# A nanobody against a DUF3788 domain-containing protein

Target, a DUF3788 domain-containing protein from Spirochaetia: MQWHEAFGEKHQPSWQDIRTYVGKGVVLWDELNSYLSTLCGKEGDLSYSSCAAQPGWNVKYRKGGKSLCTLYPMQEFFITLVVIGIKEESSVFHLIAEGALNEYVIGLFTHARPMAIGRWLMIEVRDGTILRDVQTLVALRLQAGGR

Starting nanobody, numbered sequentially along the chain: QVQLQESGGGLVMTGGSLRLSCAVSGRTLIPLSMAWFRQAPGKEREFVSGMQWIDGKTYSADSVKDRFTISRDKTKNTVYLQMNSLKPEDTAVYYCAASLVYLGPPIRRPESYSYWGQGTQVTVSS

Predicted structure:
Amino acid sequence: MQWHEAFGEKHQPSWQDIRTYVGKGVVLWDELNSYLSTLCGKEGDLSYSSCAAQPGWNVKYRKGGKSLCTLYPMQEFFITLVVIGIKEESSVFHLIAEGALNEYVIGLFTHARPMAIGRWLMIEVRDGTILRDVQTLVALRLQAGGR
Amino acid sequence: QVQLQESGGGLVMTGGSLRLSCAVSGRTLIPLSMAWFRQAPGKEREFVSGMQWIDGKTYSADSVKDRFTISRDKTKNTVYLQMNSLKPEDTAVYYCAASLVYLGPPIRRPESYSYWGQGTQVTVSS
């Protein structure tokens, strides 16, 4: 059953409902949410999306008015959207030159179309190495915000 | 690129304290993971304590976790190692290491780090 079918707009899931759906991805899910809540000083916000590409309840993290990322529950894993804008772009190129990012993430970045607010990276998080790349990218986004 | 400069080493009596500093400089990104390693004569370099810069999460080797504390000063781009209750077996060259990425558990592994300081000698006498 897809996520938005299990929990429609009028049926908001609990945090445990999300963890149950994410299944074997739960260790990585908990680790990322702990990291993000520490950076933001609060839990993520649940928000419902009717977008056909990614429908259902998702978890949003913001700090200082800036969106850091959005988490989309998937069956046995999750997706993290990180927007890489002009302020972060040179830092990402620097990491690529240093060989510091996983090839999967590099591919997402290099193939993503630059839009008005930046590149939209929909990162499938299935193992710890990809999770650490997400943590790195979120940190770059936070630092580029002038904090 | 990233340059690391350790300071604060020296000679101290058993039971004494020292604070090591690692200053980060260069035109590049501030490292997201930093750690202290040490190497005594005839031994391999070993992990002492590490820190994730952005969220402040810390890690320590069991042998030092109740005596050594890693900390940071974001305004000075400096990481510190407070060493208390020093013992002769703490005698070593202490190295600061840095990685541009968030390491997680591999923070304990010396091969995770691309940048190293030149080291500062700590000698603990009886």

All structures and binding outcomes here are computational predictions, and none has been measured.

## The binder's loops at target Tyr35, His94 and Ala100

Round 1 pairs D55A with P105T, and the predicted interaction with the target suffers severely. In the starting design, Asp55 of CDR2 rests against target Tyr35, while Pro105 of CDR3 grazes target Arg132. The variant cannot be placed reliably, so the contacts cannot show which mutation is responsible. The starting design remains the incumbent, the best so far.

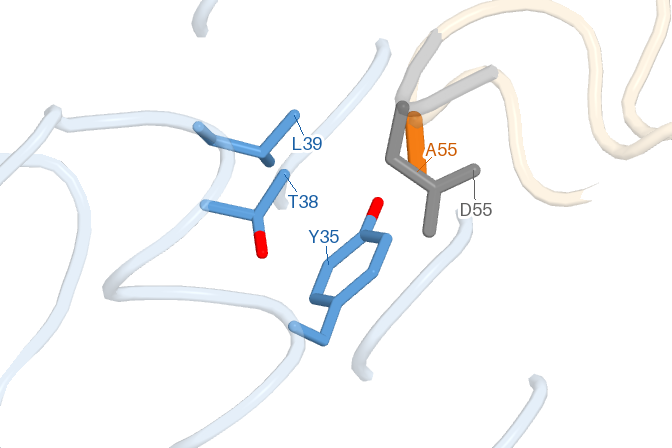
D55A, laid onto the earlier pose near target Tyr35, Thr38 and Leu39, with the old side chain gray, the new one orange and target residues blue. Dashes in these pictures mark polar contacts in a single prediction; a bond that most other predictions lack is treated as absent in the text.

Round 2 combines T28H, I30L and V101I, which, per the model, probably enhance recognition. In CDR1, His28 lies against target His94, which threonine only brushed, and the binder's Gln1 gains a hydrogen bond to the same histidine. Leu30 gives up a faint contact with target Gln143, while Ile101 in CDR3 covers target Ala100 and Thr136 as valine did. Closer engagement of His94 may help, but no mutation is isolated. All three are carried forward.

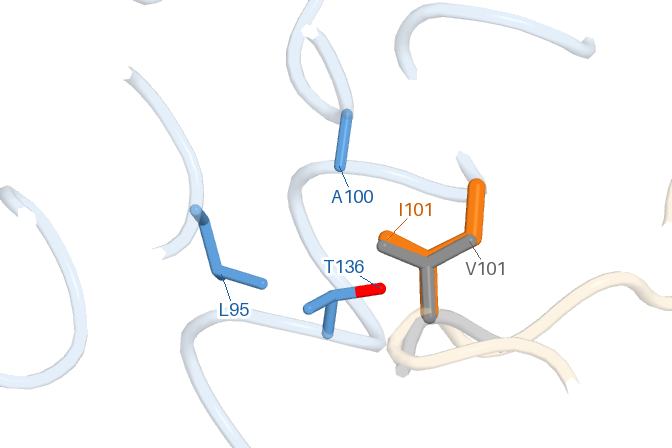
V101I beside target Leu95, Ala100 and Thr136.

Round 3 introduces I101R, which increases binding according to the structural model. Isoleucine offered target Ala100 and Thr136 only a nonpolar surface. Arginine stays against Ala100, hydrogen-bonds to the target backbone at Ala100 and Thr129, and forms a salt bridge with target Asp133. The site seems to suit a long side chain whose positive tip can reach carbonyls and a carboxylate. This variant becomes the incumbent.

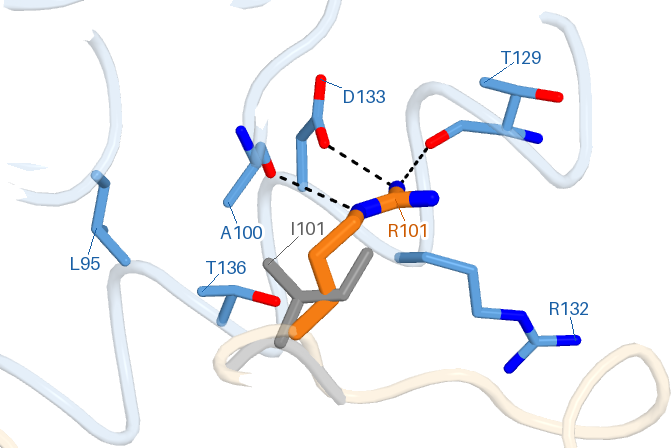
I101R among target Leu95, Ala100, Thr129, Arg132, Asp133 and Thr136.

## Nonpolar side chains on the target's helices

Round 4 brings I54Y and L103Q, and the modelled interaction suffers. Ile54 of CDR2 spans target Tyr35, Leu39, Ala139, Leu142 and Gln143. Tyrosine keeps Ala139 and Leu142 and hydrogen-bonds to Gln143, but leaves Tyr35 and Leu39. Position 103 trades a glancing touch on target Arg132 for a backbone hydrogen bond, and CDR1 gains contacts with target Leu140 and Gln143. These additions perhaps fail to repay the lost hydrophobic coverage, and the incumbent stands.

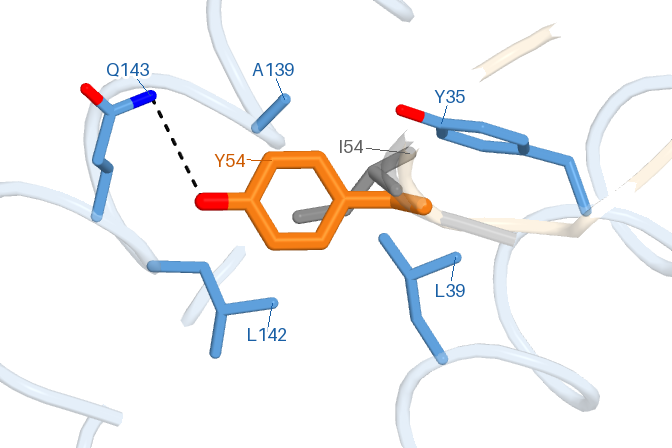
I54Y with target Tyr35, Leu39, Ala139, Leu142 and Gln143.

Round 5 tests L29V, L103S and P105L, which probably impair recognition greatly, per the model. Leu29 of CDR1 nestles against target Ser91, His94 and Leu95, whereas the shorter valine only skims His94. Ser103 retains a faint contact with target Arg132, and Leu105 loses one. The pose shifts, bringing new contacts with target Gln143 and Thr136 but pulling binder Leu100 off target Leu95 and Glu98, and binder Asp55 off target Tyr35. Lost reach at position 29 is one plausible cause. Nothing is retained.

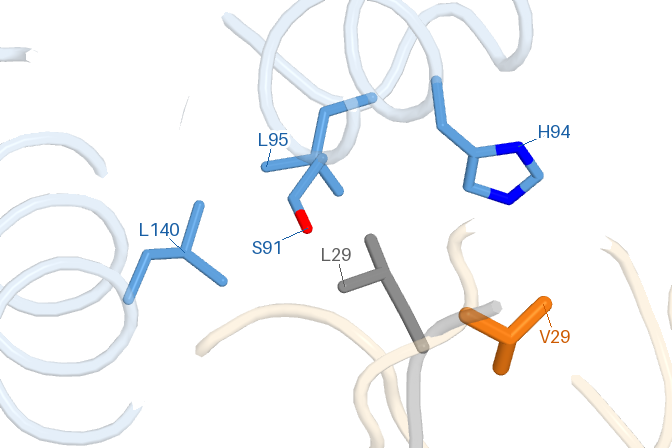
L29V near target Ser91, His94, Leu95 and Leu140.

Round 6 joins L32K to R101Y, and the structural model indicates sharply decreased binding. Leu32 of CDR1 had rested on target Thr136 and Ala139, where a lysine charge could be costly to bury. Tyrosine at 101 cannot reproduce the salt bridge to target Asp133. With no dependable pose for the variant, both explanations are conjecture, and the incumbent stays.

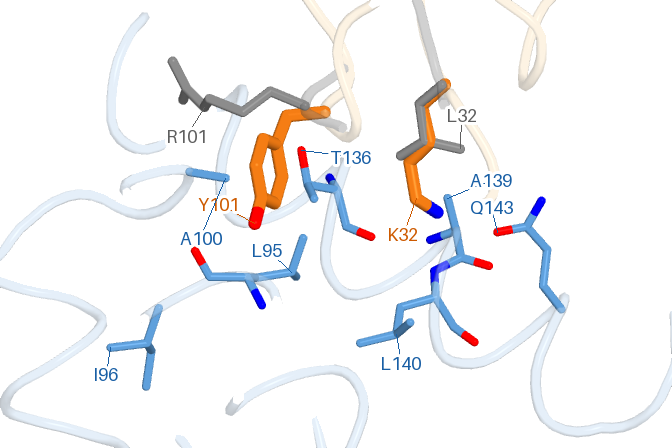
R101Y and L32K, laid onto the earlier pose near target Leu95, Ala100, Thr136, Ala139 and Leu140.

Round 7 makes L100V and Y102S in CDR3, and the computed interaction suffers heavily. In the incumbent, Leu100 leans on target Leu95 and Glu98, while Tyr102 lies against target Tyr35 and Gln135 and hydrogen-bonds through its backbone to target Thr136. Both replacements are smaller and presumably cover less of the target, though the model finds no convincing arrangement in which to check this. Neither is kept.

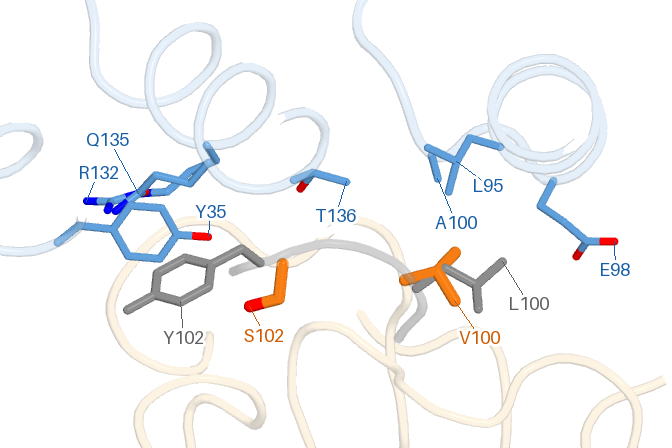
Y102S and L100V, laid onto the earlier pose near target Tyr35, Leu95, Glu98, Gln135 and Thr136.

## Where CDR1 and its neighbouring loops meet the target

Round 8 applies H28T, R101V and S114N, which the model suggests strongly impair recognition. Thr28 sits against target His94, which His28 only grazes in the incumbent, and Asn114 brushes target Glu98, where serine had no lasting contact. Val101 returns to target Ala100 and Thr136 without arginine's hydrogen bonds or salt bridge. Given round 3, that loss is the likeliest cause, and the incumbent holds.

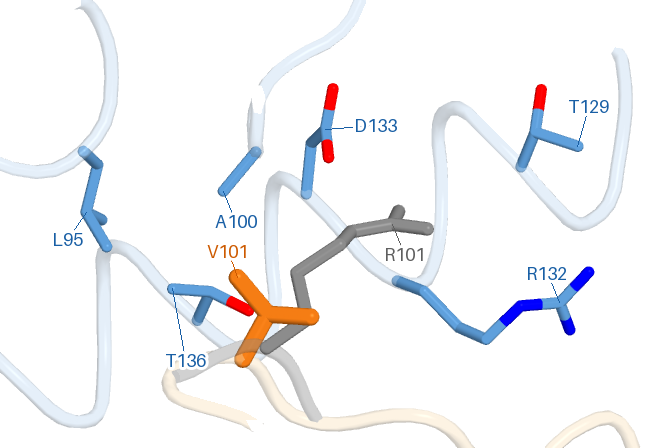
R101V among target Leu95, Ala100, Thr129, Arg132, Asp133 and Thr136.

Round 9 couples H28L with G104Y, and modelled binding decreases steeply. Leu28 meets target His94 more fully than histidine did, and Tyr104 makes a backbone hydrogen bond to target Arg132, which glycine only approached. These contacts do not explain the decline. Glycine may permit a CDR3 conformation that larger residues strain, but this is untested alone. Both mutations are dropped.

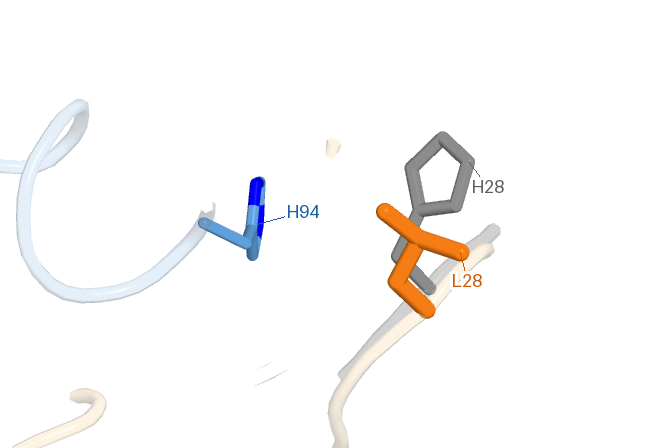
H28L beside target His94.

Round 10 introduces L32Y and I54H, and the predicted interaction suffers badly. The binder's Leu32 and Ile54 both touch target Ala139, with Ile54 extending to target Tyr35, Leu39 and Leu142. Rigid rings with polar atoms may fit this surface poorly, as round 4 hinted for position 54, but no trustworthy pose emerges to confirm it. The incumbent is unchanged.

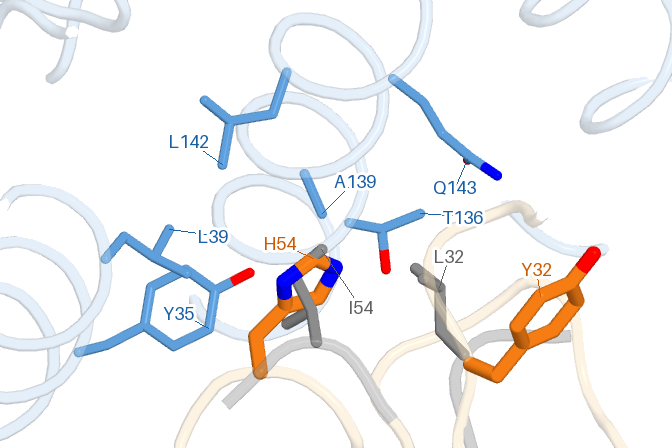
I54H and L32Y with target Tyr35, Leu39, Thr136, Ala139, Leu142 and Gln143.

Round 11 makes L100F and G104A, which, per the model, probably weaken recognition a great deal. Phe100 keeps leucine's contacts with target Leu95 and Glu98, and Ala104 skims target Glu31 as well as Arg132. However, binder Arg101 loses its hydrogen bond to the backbone of target Ala100, and binder Asp55 leaves target Tyr35. Added bulk at either position may displace the loop. Neither mutation survives.

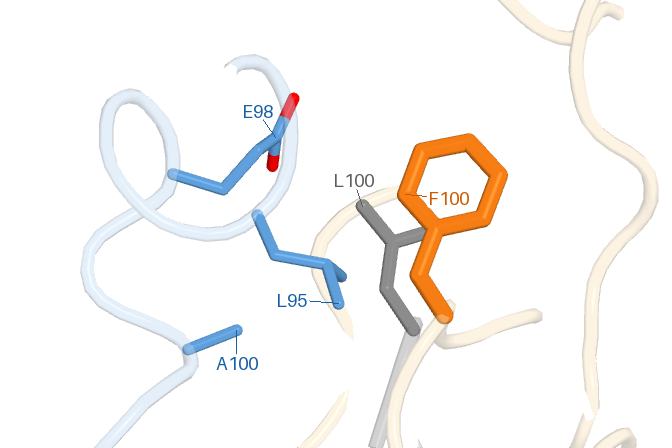
L100F near target Leu95, Glu98 and Ala100.

## The target surface around Gln135, Thr136 and Gln143

Round 12 tests Y102L alone, and the structural model predicts a large decrease in binding. Like tyrosine, leucine touches target Tyr35 and Gln135 and keeps the backbone hydrogen bond to target Thr136. The only contact lost is between binder Ile54 and target Ala139, which hardly explains so large a change. Tyrosine's broad ring and polar tip may suit the site better, and it stays.

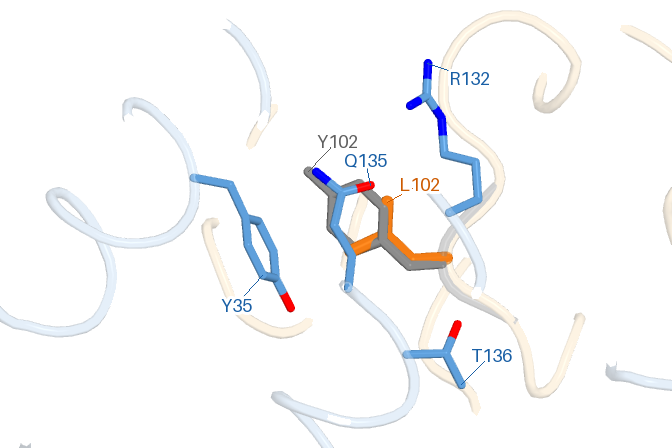
Y102L with target Tyr35, Arg132, Gln135 and Thr136.

Round 13 pairs L32Q with P106E, and the computed interaction benefits. Leu32 offered nonpolar contact to target Thr136 and Ala139. Glutamine gives up Ala139 but stays against Thr136 and hydrogen-bonds to its backbone, something a slender, neutral amide is well suited to do. Position 106 in CDR3 makes no persistent contact before or after, and binder Asp55 slips off target Tyr35. The new bond is a plausible source of the gain, although Glu106 could act indirectly. Both mutations enter the incumbent.

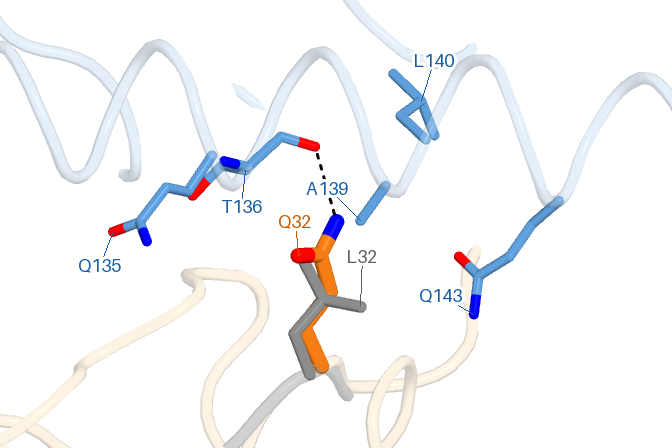
L32Q near target Gln135, Thr136, Ala139, Leu140 and Gln143.

Round 14 makes Y102E, which the model says probably impairs recognition. Glutamate preserves tyrosine's contacts with target Tyr35, Gln135 and Thr136 and adds a hydrogen bond to Tyr35. Binder Asp55 also returns to Tyr35, and binder Arg101 meets Thr136. The contacts therefore do not account for the setback, which may reflect the missing ring or the cost of partly burying a charge. Tyr102 is retained.

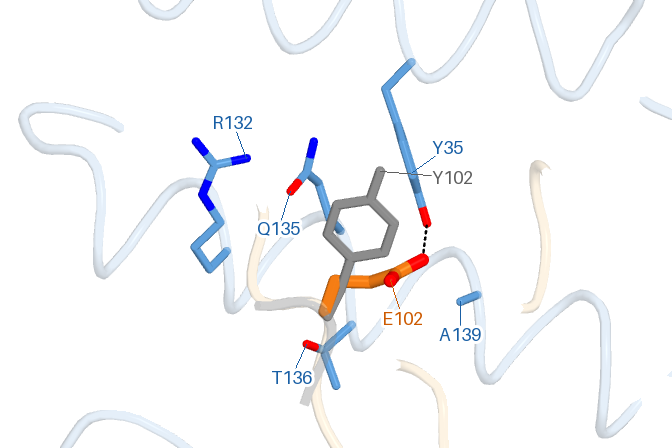
Y102E with target Tyr35, Arg132, Gln135, Thr136 and Ala139.

Round 15 introduces W53S, which leaves binding essentially unaffected according to the structural model. Trp53 of CDR2 only grazes target Gln143, and serine makes no lasting contact, so the large ring appears to contribute little. The incumbent keeps its place.

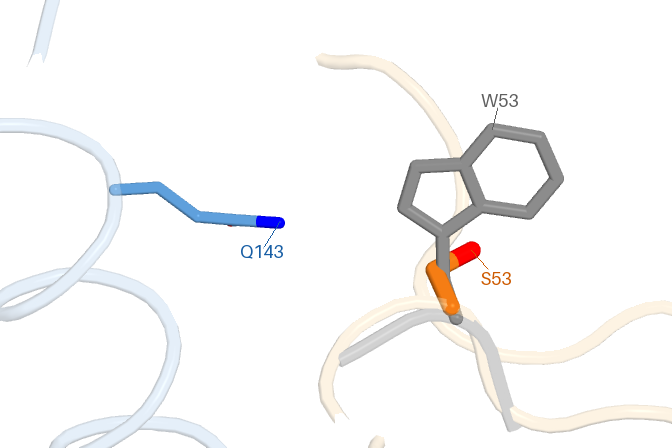
W53S beside target Gln143.

## What the target asks of a binder

The best design is the incumbent from round 13, carrying T28H, I30L, L32Q, V101R and P106E. Its interface is modelled with confidence, and it is predicted to bind far better than the starting nanobody.

Final sequence: QVQLQESGGGLVMTGGSLRLSCAVSGRHLLPQSMAWFRQAPGKEREFVSGMQWIDGKTYSADSVKDRFTISRDKTKNTVYLQMNSLKPEDTAVYYCAASLRYLGPEIRRPESYSYWGQGTQVTVSS

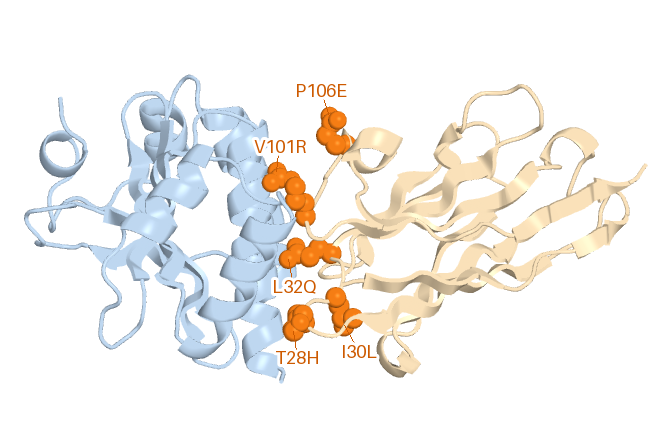
The final complex, with the target pale blue, the binder pale orange and side chains that differ from the start as orange spheres.

The predictions favor aliphatic side chains on the target's helices: binder Leu29 against Ser91, His94 and Leu95, binder Leu100 against Leu95 and Glu98, and binder Ile54 across Tyr35, Leu39, Ala139, Leu142 and Gln143. The binder's His28 adds contact with target His94, and its Tyr102 is preferred over leucine or glutamate against target Tyr35 and Gln135.

Polar groups are favored where they find specific partners. The clearest case is binder Arg101, which reaches target Asp133 and nearby backbone. Binder Gln32, adopted alongside Glu106, bonds to the backbone of target Thr136, and binder Tyr115 bonds to target Glu98. Position 53 appears tolerant.

The predictions argue against replacing the binder's Arg101 or Tyr102. Less certainly, since these mutations came in combinations, they disfavor shortening Leu29, resizing Leu100, replacing Gly104 or Pro105, placing rings at 32 or 54, and putting lysine at 32. An added hydrogen bond does not by itself make a better design, and the favored ones leave the main nonpolar contacts in place.